User: My target is the N-terminal domain-containing protein of the bacteriophage lambda replication protein O family from Alcaligenaceae, possibly just one domain of it. Where does my nanobody sit?

Target: MAKRDHRKGALQFRFVAIPVPVLESAEYRALPDSARSLLIDLLMQFSGKNNGRLCTSFVAMQRYGWTSKSKLERAKAALLQTPFILITRRGRPPNTSEWVGVTWFQLDYDRSMDLVPRDWPLNNFQTIESGSIDPNQGREKQFHHPRIRGDRTALPGAITPESGAIA

Starting nanobody: EVQLVESGGGVVQPGGSLRLSCAASGFTISTVTMYWYRQAAGIERELIAAISNDGSTYYVDSVKGRFTISRDNSENTMYLQMNSLRAEDTGLYYCATYLRLGGGAVRKYWGQGTLVTVSS

Co-folded model of the target and the binder:
Amino acid sequence: MAKRDHRKGALQFRFVAIPVPVLESAEYRALPDSARSLLIDLLMQFSGKNNGRLCTSFVAMQRYGWTSKSKLERAKAALLQTPFILITRRGRPPNTSEWVGVTWFQLDYDRSMDLVPRDWPLNNFQTIESGSIDPNQGREKQFHHPRIRGDRTALPGAITPESGAIA
Amino acid sequence: EVQLVESGGGVVQPGGSLRLSCAASGFTISTVTMYWYRQAAGIERELIAAISNDGSTYYVDSVKGRFTISRDNSENTMYLQMNSLRAEDTGLYYCATYLRLGGGAVRKYWGQGTLVTVSS
């Protein structure tokens, strides 16, 4: 049964969007709980027009209930090891705060960023390039069915040259 | 250069135990999440366990309670203790990780795999 009509006449509310393939991925499943919370809190900052200017500073995150700088830094380190977020501007005290973007949205480019729009890895969670020779050579990546909630997990990996590296 | 080398595979009877090792070089394992995957014949590799940078662990349901992932940061080596092995655990076991070089997109690194055979 379609649920779209259930909202007719009801107040609309904002929601954060996370693709189901992200939630099913090895990278998400292996995240500590604090890093999952950080991802949600970063998505709370997304306005639709500010991807790439989301802030991870402790001052910014206190409004979401973060009370420990060290816990936040560990959560950020774990999340940055995933294809889900990317630093778009490195922090340089005292004048420059760090920015991140979420890779399933287009980049809302700002000229102060440390990358250019062509290097933005949109939907990077779907295709992760191998950095070494994959011992399972010859296997192609699984088709992702648009209507099916999940795909098979990690990309089997065709080796491609590294491109679009971020400085 | 990044390398991952698995070892410890072998032939074992059902109900037996094995301990797999993944020796890493070219990066520090305590700074990243490390993964174990398994590939049975004719099937794609599947994630079975992971250990994050803060030591948190993840297991798929089919191995939870039987397998234990751990690491020794001083030896830069990850382990998989496999207990109560079943015939369905037979396959190639790979360690893997993601590394972000130069702040760009992450890349996935694999070991060569170690064979585990559970047979009577």

Expert: The site spans helical target residues around Glu27 and Gln81, a strand at Ile85 and Leu86, and loops including Pro32 and Ile128 to Ser132. Numbering is sequential along each chain, with no antibody scheme. Every structure and outcome here is a computed prediction, not a laboratory measurement. Each round edits the best design so far, called the template.

User: What does phenylalanine in place of Tyr98 do? This CDR3 tyrosine hydrogen-bonds to target Glu27 and lies against Ile128.

Expert: It is predicted to be severely damaging, leaving no reliable binding arrangement. Only a hydroxyl is removed, so its bond to Glu27 probably matters.

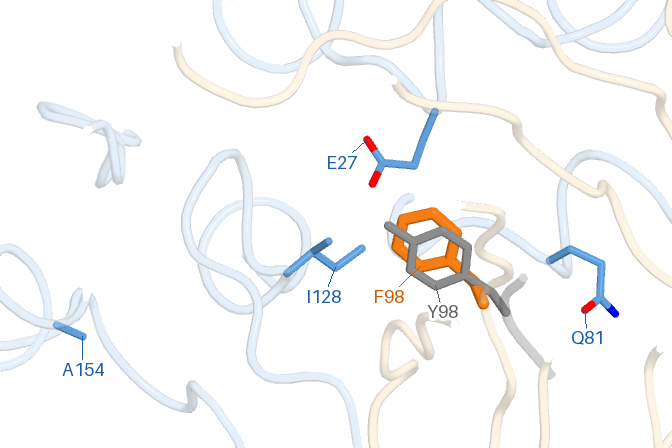
Phenylalanine in place of Tyr98 near target Glu27 and Ile128, with the old side chain gray, the new one orange and target residues blue. Only one of the repeated predictions is pictured each time, with dashes for its possible hydrogen bonds; the text counts only contacts that most of the models share.

User: And alanine in place of Tyr35, which touches target Ala30 from CDR1?

Expert: That ranks worse. The nanobody sits differently, with its alanine just grazing target Ala26. The ring likely fills space that a methyl group cannot.

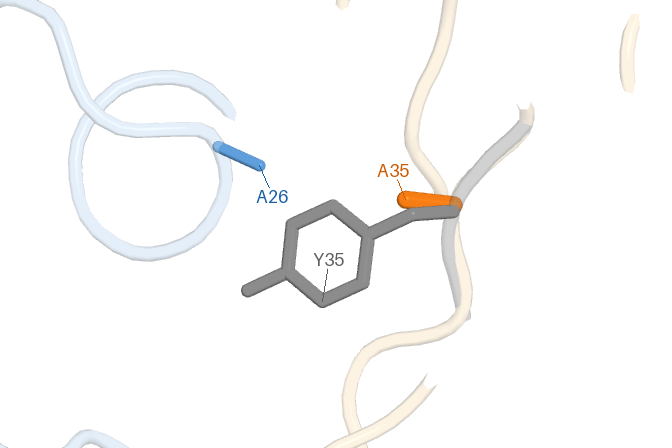
Alanine in place of Tyr35 near target Ala26, with the old binder overlaid on the new pose.

User: What about threonine in place of each of Ala105, Arg107 and Lys108 in CDR3? Ala105 skims target Pro121 and Asn124, Arg107 salt-bridges to Glu129, and Lys108 pairs its backbone with those of Glu129 and Gly131.

Expert: The set is far inferior by the score. No dependable pose emerges. Losing positive charges beside an acidic loop may hurt, but the edits cannot be separated.

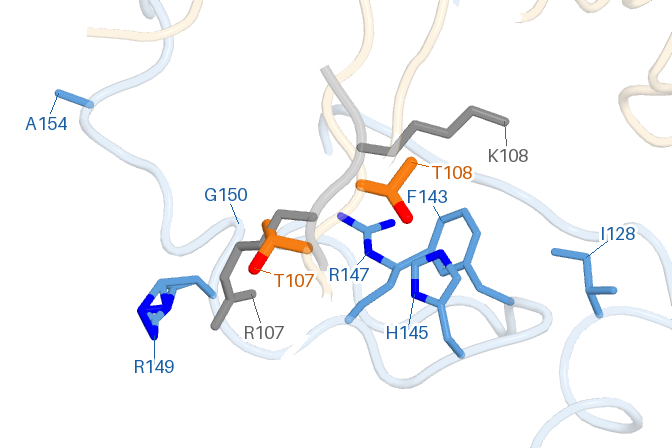
Threonine in place of Arg107 and Lys108, with target residues including Ile128, Phe143 and Arg147.

User: How about leucine in place of Val106, a CDR3 residue resting on target Thr82 and Pro83?

Expert: This is computed to be favorable and becomes the template. The pose shifts, and leucine keeps both contacts while adding target Gln81, plausibly through its longer reach.

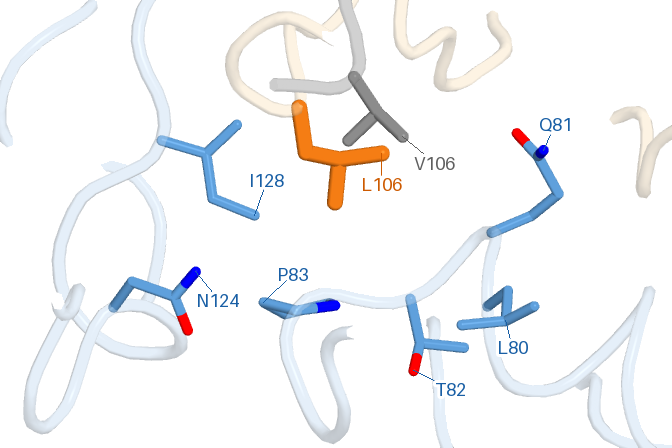
Leucine in place of Val106 beside target Gln81, Thr82 and Pro83.

User: Suppose we put serine in place of both Val32 and Thr33, and valine in place of Leu106? Val32 meets target Gln81, Thr33 brushes Ala30, and Leu106 covers Gln81 to Pro83.

Expert: That ranks far worse. In a shifted pose, neither serine holds a contact, and valine touches target Gln81 and Thr82. Undoing the leucine gain probably contributes, and trimming CDR1 may add to the cost.

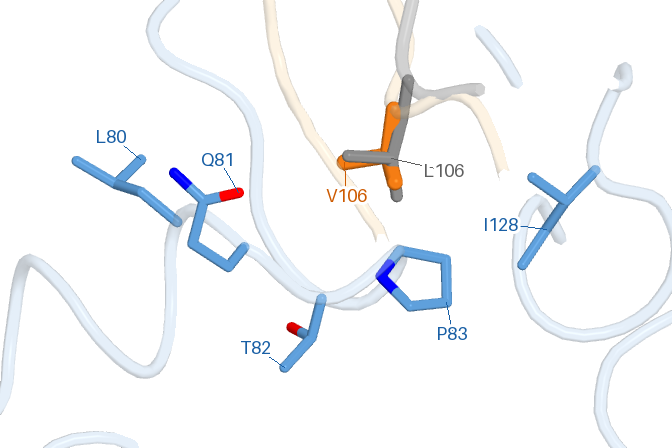
Valine in place of Leu106 near target Gln81, Thr82 and Pro83.

User: What of asparagine in place of Tyr98, with leucine in place of both Ala105 and Arg107? Tyr98 bonds to target Glu27, Ala105 has no stable partner, and Arg107 pairs with target Glu129.

Expert: The combination is predicted to be advantageous, and all three edits enter the template. Asn98 keeps the Glu27 hydrogen bond, Leu107 lies along target Glu129 to Gly131, and Leu105 makes no lasting contact. As the pose shifts, binder Lys108 gains a salt bridge to Glu27, Tyr35 also meets Glu27, and Leu106 reaches target Ile128. The smaller asparagine may let its neighbors close in, though no edit can be credited alone.

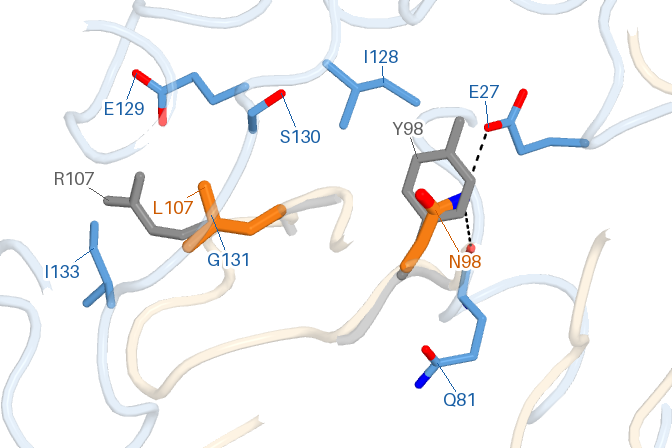
Leucine in place of Arg107 and asparagine in place of Tyr98 near target Glu27 and Glu129, with the old binder overlaid on the new pose.

User: And arginine in place of Val32, which leans on target Gln81?

Expert: It is predicted to be tolerated, ranking about level, so the template stays. Arginine still touches Gln81, and a shift lets the backbones of binder Thr31 and Thr33 hydrogen-bond to it. Arginine's hydrocarbon stem may stand in for valine.

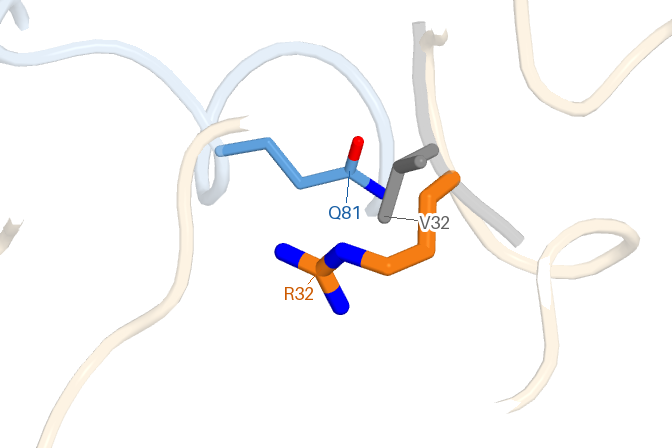
Arginine in place of Val32 beside target Gln81.

User: What about phenylalanine in place of Arg100? This CDR3 arginine hydrogen-bonds to the target backbone at Leu80, Thr82 and Ile85.

Expert: The edit is computed to be unfavorable. The ring rests on Leu80, the pose shifts, and binder Leu106 loses target Gln81. Backbone carbonyls suit a hydrogen-bond donor, which likely explains why phenylalanine is a poor substitute.

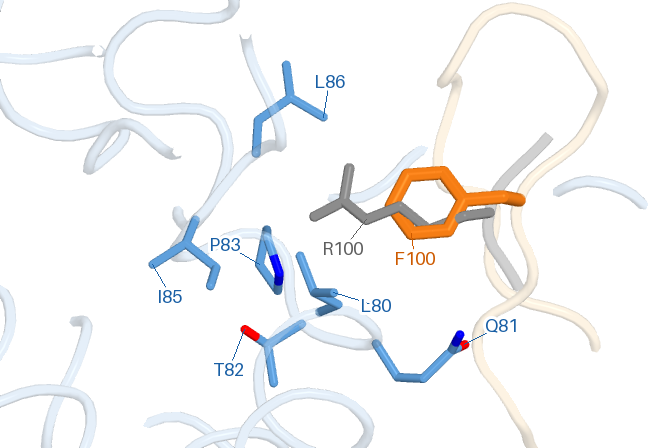
Phenylalanine in place of Arg100 among target Leu80, Thr82 and Ile85.

User: Consider isoleucine in place of Ser56, tryptophan in place of Asn98 and histidine in place of Lys108. Ser56 in CDR2 touches target Pro32, while the other two engage Glu27.

Expert: Together they are predicted to be very harmful. The nanobody cannot be placed with confidence. Crowding and a lost charge pair at Glu27 are plausible causes.

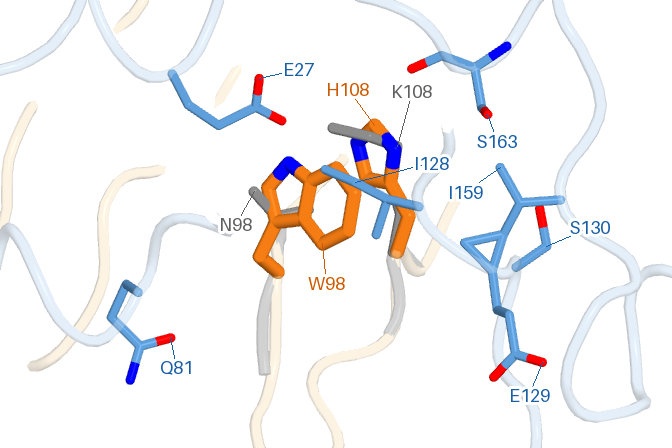
Histidine in place of Lys108 and tryptophan in place of Asn98 near target Glu27 and Ile128, with the variant overlaid on the earlier pose.

User: How about threonine in place of Ser52, arginine in place of Leu99 and phenylalanine in place of Leu101? Ser52 sits against target Pro32, Leu99 grazes Gln81, and Leu101 has no regular partner.

Expert: This is inferior by the score. Thr52 only skims target Ala30 and Pro32, and the other two hold no contact. Binder Asp54 gains a salt bridge to target Arg74, but contacts lost at target Ala26, Ala30 and the Arg74 backbone may outweigh it.

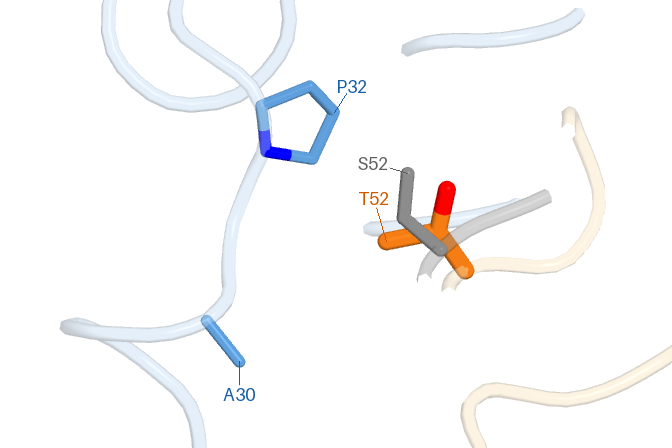
Threonine in place of Ser52 beside target Ala30 and Pro32.

User: In CDR2, what of valine in place of Ser52, isoleucine in place of Asn53 and serine in place of Tyr58? They contact target Pro32, the Arg74 backbone and Arg29, respectively.

Expert: These are predicted to be harmless, with no real gain, and are not kept. In a different pose, valine retains Pro32, isoleucine meets target Ala77 and Gln81, and serine hardly reaches Arg29 and Ala30. New nonpolar contact may offset the losses.

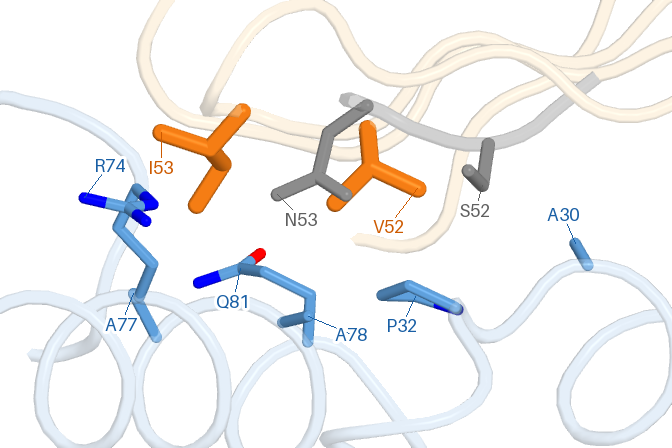
Isoleucine in place of Asn53 and valine in place of Ser52 near target Pro32, Ala77 and Gln81.

User: And asparagine in place of both Tyr35 and Tyr109, with tryptophan in place of Asn53? Tyr35 covers target Ala26, Glu27 and Ala30, Tyr109 touches Gly131, and Asn53 bonds to the Arg74 backbone.

Expert: That ranks much worse, with no trustworthy pose. Removing two aromatic contacts could be responsible, as could tryptophan's bulk.

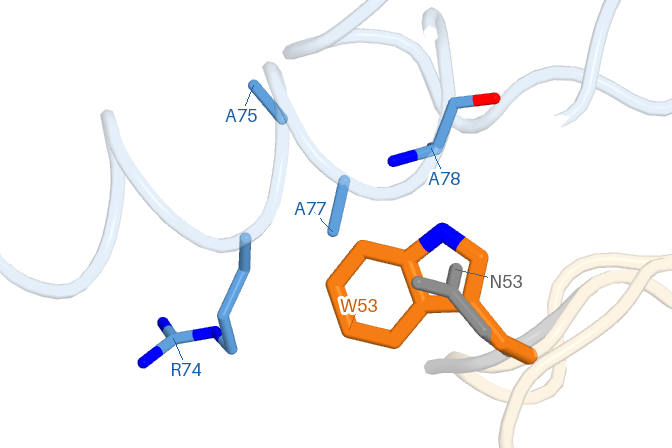
Tryptophan in place of Asn53 near target Arg74, Ala77 and Ala78.

User: What about phenylalanine in place of Tyr35, leucine in place of Ala50 and proline in place of Leu101? The first two share target Ala30, while Leu101 lacks a steady contact.

Expert: The trio is computed to be strongly unfavorable. Without a credible complex, contacts cannot explain why. Leucine might crowd the helix, proline might distort CDR3, or the hydroxyl might matter.

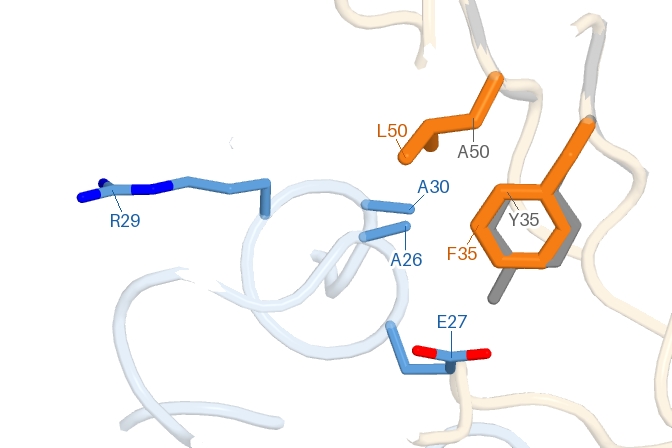
Phenylalanine in place of Tyr35 and leucine in place of Ala50 near target Ala26, Glu27 and Ala30, with the variant overlaid on the earlier pose.

User: How does tyrosine in place of Lys108 fare? The lysine salt-bridges to target Glu27, touches Ile128 and makes backbone bonds with Glu129 and Gly131.

Expert: It is predicted to be damaging. Tyrosine hydrogen-bonds to Glu27 in a shifted pose, but the loop contacts disappear. A neutral hydrogen bond apparently cannot replace both the charge pair and the backbone pairing.

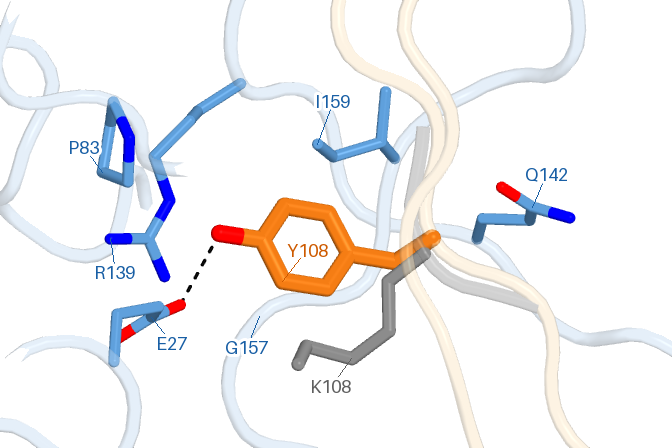
Tyrosine in place of Lys108 near target Glu27 and Pro83, with the old binder overlaid on the new pose.

User: Take threonine in place of Ser52, leucine in place of Tyr58 and phenylalanine in place of Arg100. The originals meet target Pro32, Arg29 and the backbone around Thr82, respectively.

Expert: By the score, this is greatly inferior. Its placement is uncertain. Phenylalanine at 100 already hurts alone, and the CDR2 edits seem to deepen the loss.

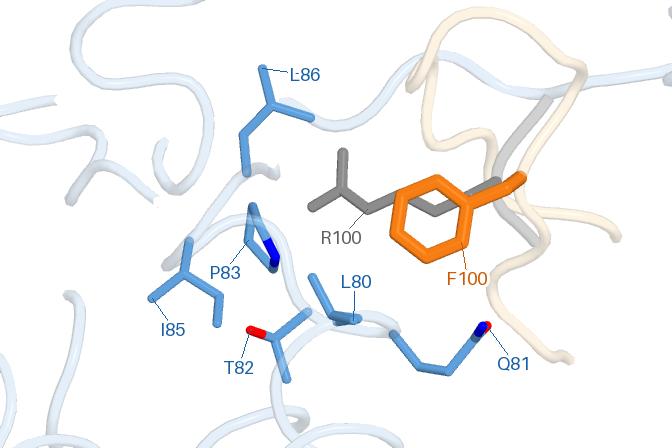
Phenylalanine in place of Arg100 near target Leu80, Thr82 and Ile85, with the variant overlaid on the earlier pose.

User: And glutamine in place of both Tyr58 and Asn98, with phenylalanine in place of Lys108? Tyr58 lies on target Arg29, and the other two hold Glu27.

Expert: This is predicted to be highly damaging, and no convincing pose results. Glutamine can still donate a hydrogen bond, but its extra length and the missing lysine charge may disrupt the arrangement around Glu27.

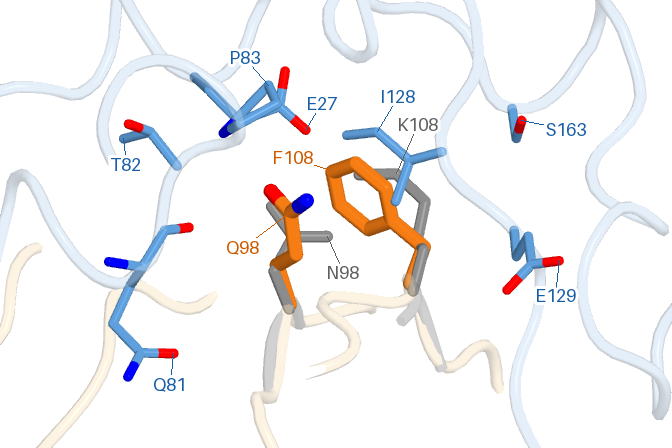
Phenylalanine in place of Lys108 and glutamine in place of Asn98 near target Glu27 and Ile128, with the variant overlaid on the earlier pose.

User: Which design ranks best overall?

Expert: The one with asparagine in place of Tyr98 and leucine in place of Ala105, Val106 and Arg107. It ranks far better than the start, and its interface is confidently predicted.

Its sequence: EVQLVESGGGVVQPGGSLRLSCAASGFTISTVTMYWYRQAAGIERELIAAISNDGSTYYVDSVKGRFTISRDNSENTMYLQMNSLRAEDTGLYYCATNLRLGGGLLLKYWGQGTLVTVSS

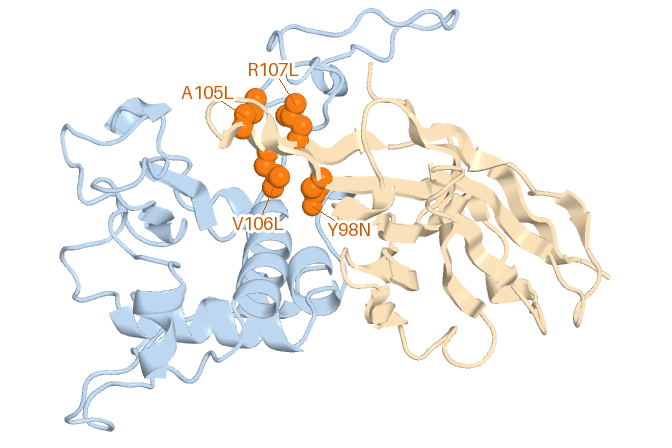
The whole final complex, with the target pale blue, the binder pale orange and side chains that differ from the start as orange spheres.

User: What does this target want from a binder?

Expert: The predictions favor surrounding target Glu27 with a well-fitting hydrogen-bond donor at binder position 98, asparagine in the best design, and lysine at 108, whose backbone also pairs with the target's Glu129 to Gly131 loop. They favor arginine at 100 for the target backbone near Thr82, leucine at 106 over target Gln81 to Pro83, and tyrosine at 35 against the helix bearing Ala30. The leucines at 105 and 107 are supported only as part of a combination.

There is some latitude at binder position 32, and in one joint change of 52, 53 and 58. The predictions disfavor phenylalanine at 98 or 100, shrinking Tyr35 and replacing Lys108.